# Fitting a nanobody to the tRNA-binding arm of valyl-tRNA synthetase

The surface this nanobody covers is made of two helical stretches and a short tail at the end of the target's chain. The helices mix charged side chains with leucine, valine and alanine, and the tail ends in a tyrosine and a tryptophan. The target is a bacterial protein containing a valyl-tRNA synthetase tRNA-binding arm domain.

Target sequence: MPTGSPKQKVEELLGRRDAIKGEIKRAQAEYEKFSAQNLSVEVREAKADIARLQQRLQQIETALAKLKKYW

Starting nanobody: EVQLVESGGGLVRAGGSLRLSCAASLRGYDLNNVIFGWFRQDPGKEREFVAAILWDSPVTSYPDSVKGRFTISKDNARNAVYLQMNNLKPEDTAVYYCAVLARRPGSRSVSRYWGQGTQVTVSS

Nothing here is measured in a lab: both the structures and the effects of the mutations are computed predictions. Residues are numbered sequentially along each chain, not by an antibody scheme.

In the starting model, the nanobody's CDR1 loop reaches target Arg17 and Asp18, CDR2 lies over target Glu61 and Ala65, and CDR3 spans target Glu11, Leu14, Tyr70 and Trp71. Each variant mutates the incumbent, the best nanobody so far.

Variant 1. Ala52→Leu is predicted to bind better and becomes the incumbent. In CDR2, alanine touches only target Ala65, while leucine also reaches target Trp71. The added hydrophobic contact probably outweighs losses elsewhere, which include hydrogen bonds to the target's Lys7 and Trp71 backbone.

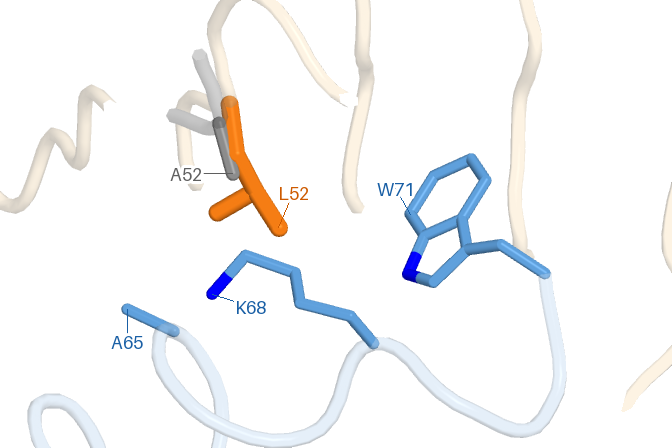
Ala52→Leu, with the old side chain gray, the new one orange, and target Ala65, Lys68 and Trp71 blue. Only one of the repeated predictions is pictured each time, with dashes for its possible hydrogen bonds; the description keeps to bonds found in a majority of the models.

Variant 2. With Leu52→Phe + Ser61→Met + Arg108→Lys, predicted affinity falls sharply. Phenylalanine adds contact with target Leu64, methionine gains target Lys66 but loses a hydrogen bond to the target's Ala65 backbone, and binder position 108 stays peripheral. Binder Val110 also loses its backbone hydrogen bond to target Tyr70. The lost bonds may matter, but no single mutation can be blamed.

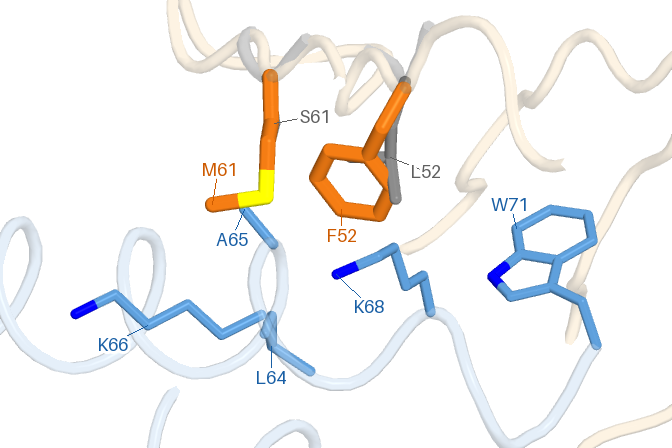
Leu52→Phe and Ser61→Met beside target Leu64, Ala65, Lys66 and Trp71.

Variant 3. Val59→Lys is predicted to bind worse. This CDR2 lysine keeps valine's contact with target Glu61 and adds a hydrogen bond to target Thr62, while binder Asn33 loses its bond to target Arg17. That trade does not clearly explain the drop.

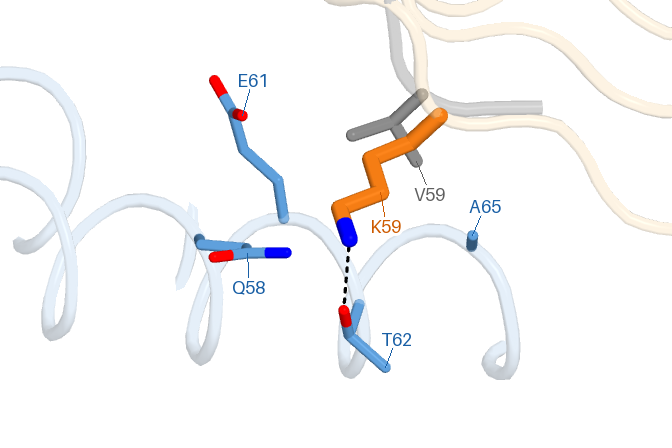
Val59→Lys with target Gln58, Glu61, Thr62 and Ala65.

Variant 4. Ser57→Arg + Arg103→Pro + Val110→Ala is predicted to bind far worse. The complex cannot be modelled reliably, so only the old contacts offer clues. Serine hydrogen-bonds to target Glu61, arginine forms a salt bridge with target Asp18, and valine nestles among target Lys7, Glu11, Leu14 and Tyr70. Disturbing any of these could be costly.

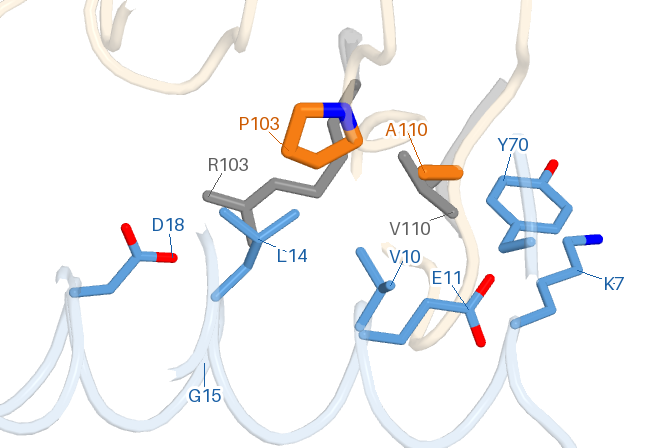
Val110→Ala and Arg103→Pro overlaid on the incumbent's pose, near target Glu11, Leu14, Asp18 and Tyr70.

Variant 5. For Leu54→Asp + Ser111→Pro + Arg112→Ile, predicted affinity falls steeply, again without a trustworthy structure. The original leucine rests against target Glu61, which might repel an aspartate. In CDR3, proline may distort the loop, and isoleucine replaces an arginine that holds target Tyr70 and Trp71.

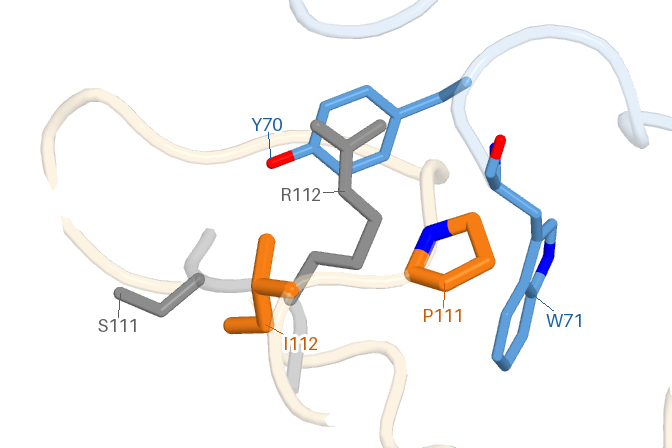
Arg112→Ile and Ser111→Pro placed on the incumbent's pose, beside target Tyr70 and Trp71.

Variant 6. Asp56→Glu + Arg108→Pro + Arg112→Lys leaves predicted affinity about level, so the incumbent stays. Glutamate preserves the salt bridges to target Arg17 and Lys21, and proline, like the arginine before it, only grazes target Glu11. Lysine still lies against target Tyr70 and Trp71 and bonds to the Tyr70 backbone, suggesting that it can stand in for arginine.

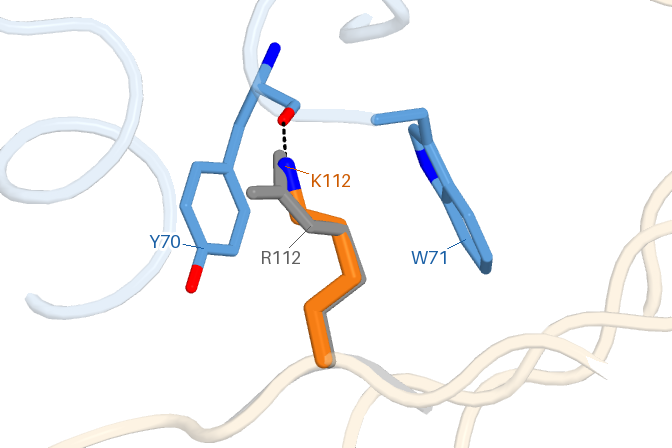
Arg112→Lys next to target Tyr70 and Trp71.

Variant 7. Ser109→Gln + Val110→Ile + Ser111→Ile, all in CDR3, is predicted to bind worse. The flanking positions hardly meet the target before or after. Binder Ile110 gains target Val10 but loses target Leu14 and the backbone hydrogen bond to target Tyr70, so its extra bulk may shift the loop.

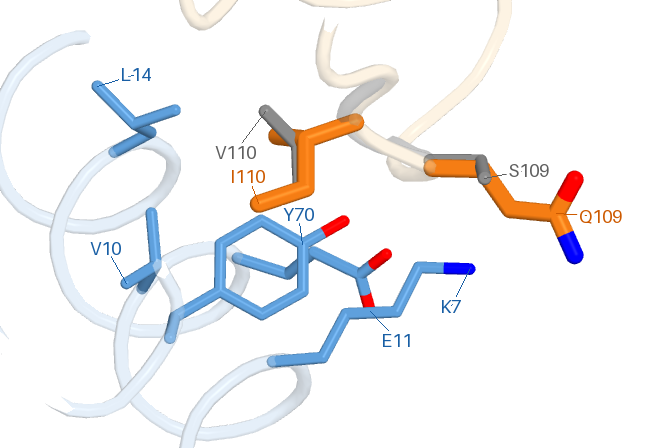
Val110→Ile and Ser109→Gln among target Lys7, Val10, Glu11, Leu14 and Tyr70.

Variant 8. With Arg112→Phe alone, predicted affinity falls a long way. The ring touches target Trp71 but gives up target Tyr70, and it cannot donate arginine's hydrogen bond to that residue's backbone. Binder Val110 lets go of the same tyrosine, which suggests that the arginine helps seat this stretch of CDR3.

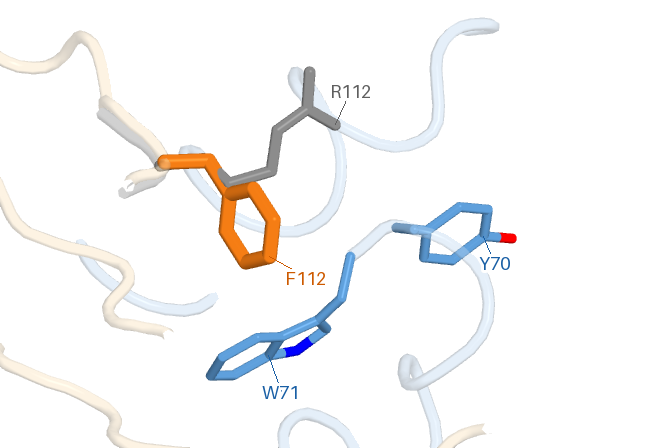
Arg112→Phe with target Tyr70 and Trp71.

Variant 9. Ser57→Gly is predicted to bind worse. Removing the CDR2 hydroxyl removes its hydrogen bond to target Glu61, and binder Ser61 also loses its bond to the target's Ala65 backbone. These losses, perhaps with a floppier loop, are the likely cost.

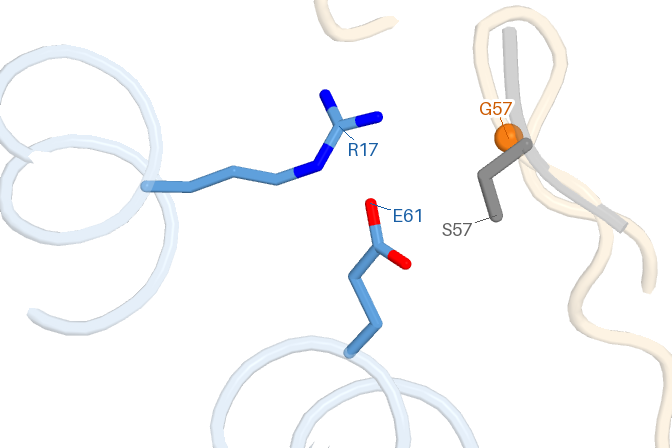
Ser57→Gly near target Arg17 and Glu61.

Variant 10. Under Leu101→Met + Ser111→Ile + Arg112→Tyr, predicted affinity falls. Methionine and tyrosine keep target Trp71 but trade target Tyr70 for target Val10 and Lys7, respectively, while isoleucine makes no lasting contact. Binder Val110 also leaves target Tyr70, and the new contacts apparently fail to compensate.

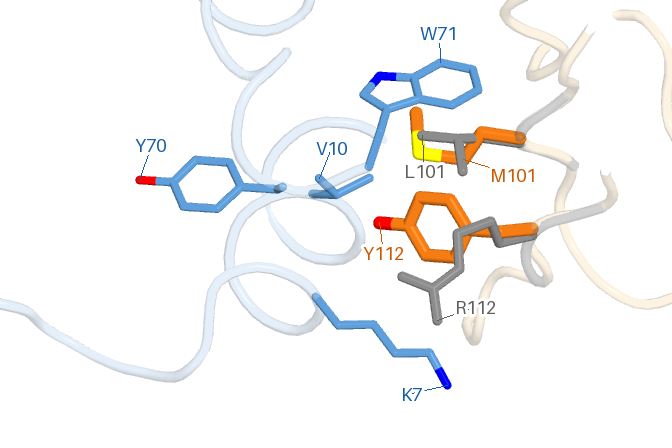
Arg112→Tyr and Leu101→Met with target Lys7, Val10, Tyr70 and Trp71.

Variant 11. Gly37→Val + Ser57→Lys + Arg103→Ile is predicted to bind much worse, and its placement on the target is uncertain. As in variant 4, the binder residues that bond to target Glu61 and Asp18 are replaced together. Valine also adds bulk near target Trp71, so the causes cannot be separated.

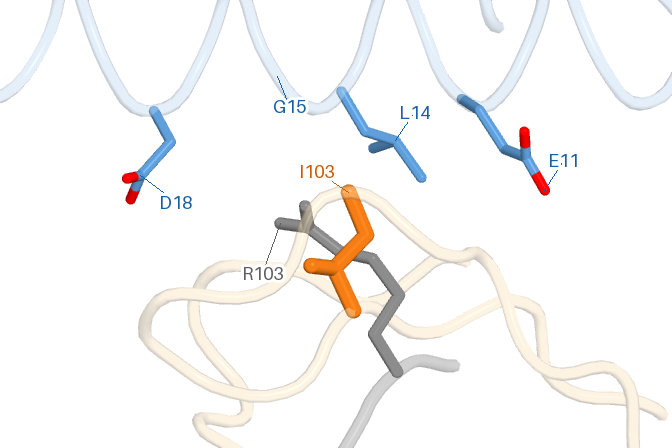
Arg103→Ile beside target Glu11, Leu14, Gly15 and Asp18.

Variant 12. Ile35→Trp + Arg108→Asp + Val110→Asn brings a large fall in predicted affinity. With no dependable model, explanations are guesses. Tryptophan may crowd target Trp71 where the CDR1 isoleucine fits, aspartate may repel target Glu11, and asparagine puts a polar group where valine meets target Leu14 and Tyr70.

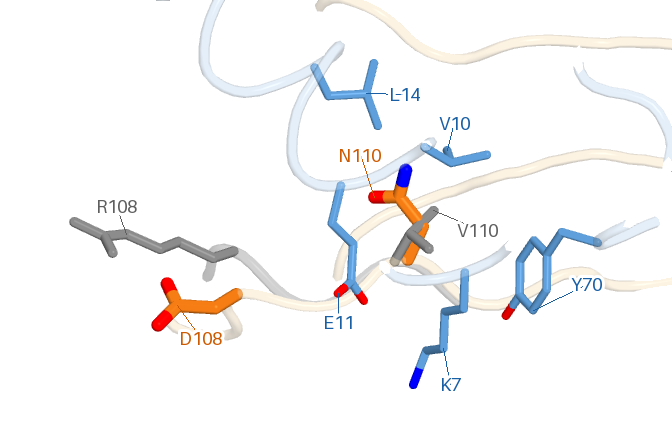
Val110→Asn and Arg108→Asp overlaid on the incumbent's pose, near target Lys7, Glu11, Leu14 and Tyr70.

Variant 13. Asn33→Lys + Leu52→Ala + Arg112→Gln is predicted to bind far worse. Lysine swaps a hydrogen bond to target Arg17 for a salt bridge with target Asp18, and alanine gives back the target Trp71 contact won in variant 1. Glutamine still bonds to the target's Tyr70 backbone but no longer rests against either aromatic residue. Thinner packing around the tail is a plausible cause.

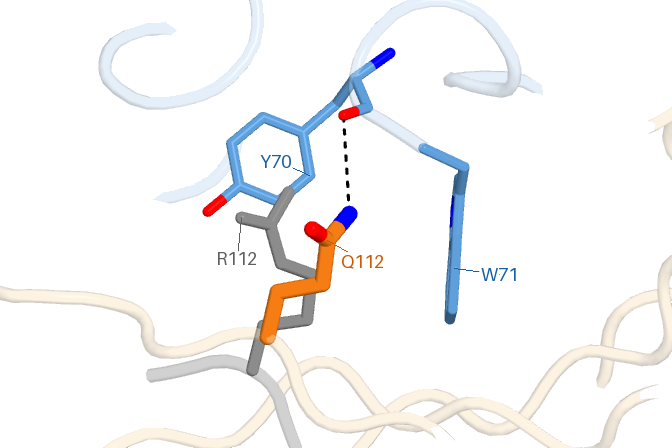
Arg112→Gln beside target Tyr70 and Trp71.

Variant 14. With Leu52→Ile + Leu101→Met + Val110→Tyr, predicted affinity falls heavily, and no reliable arrangement emerges. Each replaced residue touches target Tyr70, Trp71 or both in the incumbent. Tyrosine may be too large for valine's niche, though the other mutations could contribute.

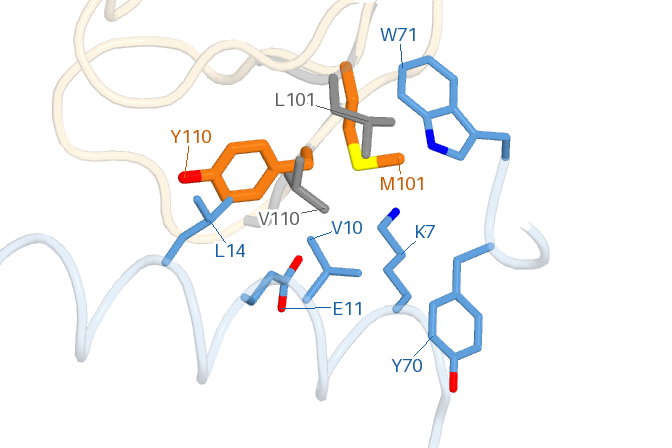
Val110→Tyr and Leu101→Met with target Val10, Glu11, Leu14, Tyr70 and Trp71.

Variant 15. Asp56→Trp + Val59→Thr + Leu101→Ile is predicted to bind better, and all three mutations join Leu52 in the incumbent. Tryptophan gives up the salt bridges to target Arg17 and Lys21 to lie across target Arg17, Glu61 and Leu64, hydrogen-bonding to the glutamate. Threonine bonds to that glutamate too, where valine only touched it. Isoleucine keeps target Tyr70 and Trp71, although binder Leu52 slips off the latter. Broader packing and new hydrogen bonds probably drive the gain, but no mutation is tested alone.

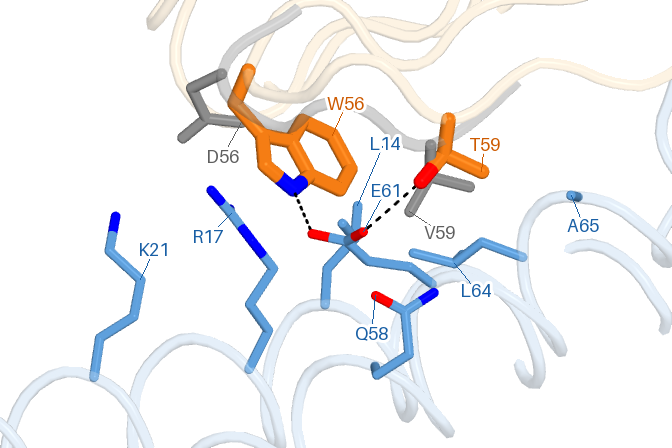
Asp56→Trp and Val59→Thr among target Arg17, Lys21, Glu61 and Leu64.

Variant 16. Ser109→Arg is predicted to bind about as well as the incumbent and is not kept. Serine barely reaches the target, whereas arginine forms a salt bridge with target Glu11 but also approaches the positive target Lys7. Attraction and repulsion may cancel.

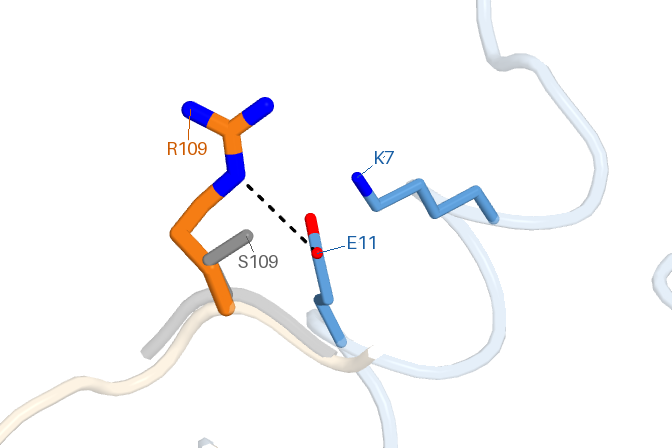
Ser109→Arg near target Lys7 and Glu11.

Variant 17. With Asn33→Ser + Val34→Ala + Ser61→Glu, predicted affinity rises, and all three are kept. The binder's new Glu61 stays against target Ala65 and adds a salt bridge with target Lys66, while binder Leu52 regains target Trp71. In CDR1, Ser33 lacks asparagine's hydrogen bond to target Arg17, and position 34 has no stable contact either way. The salt bridge is an appealing explanation, though this variant does not isolate it.

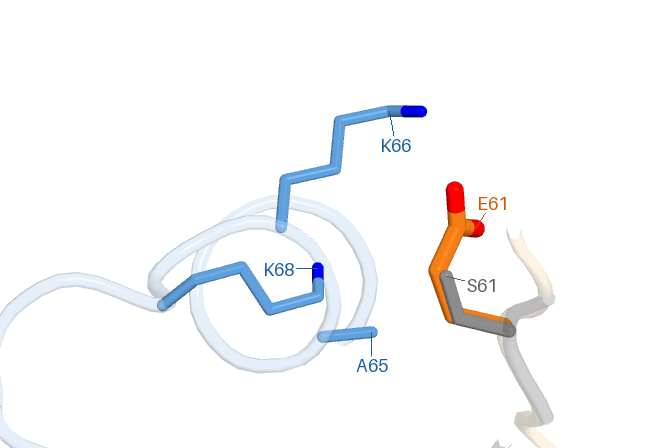
The binder's Ser61→Glu beside target Ala65, Lys66 and Lys68.

Variant 17 is the best design overall and is predicted to bind far better than the start. It carries Asn33→Ser + Val34→Ala + Ala52→Leu + Asp56→Trp + Val59→Thr + Ser61→Glu + Leu101→Ile.

Final nanobody: EVQLVESGGGLVRAGGSLRLSCAASLRGYDLNSAIFGWFRQDPGKEREFVALILWWSPTTEYPDSVKGRFTISKDNARNAVYLQMNNLKPEDTAVYYCAVIARRPGSRSVSRYWGQGTQVTVSS

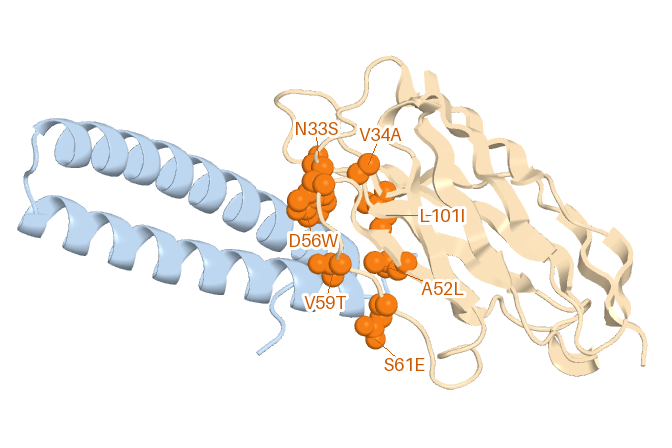
The whole final complex, with the target pale blue, the binder pale orange and the side chains that differ from the start as orange spheres.

So what does this target want? The predictions favor a binder that wraps its aromatic tail. Binder Ile35, Phe39, Leu52, Ala99, Ile101 and Trp114 surround target Trp71 with hydrophobic side chains, and leucine at 52 is the one gain shown in isolation. Target Tyr70 is best served by a compact valine at binder position 110 and a long, positive hydrogen-bond donor at 112, either arginine or apparently lysine.

Along the helices, the predictions favor a small hydroxyl at binder position 57 for target Glu61, and they support keeping binder Arg103 for target Leu14 and Asp18. A broad tryptophan at binder position 56 and an acid at binder position 61, facing target Lys66, both belong to favored combinations.

The things to avoid are an aromatic ring at binder position 112, glycine at 57, lysine at 59, and mutations that pull CDR3 away from target Tyr70. Every variant that replaces binder Arg103 or Val110 is also predicted to bind worse, though always with other mutations alongside.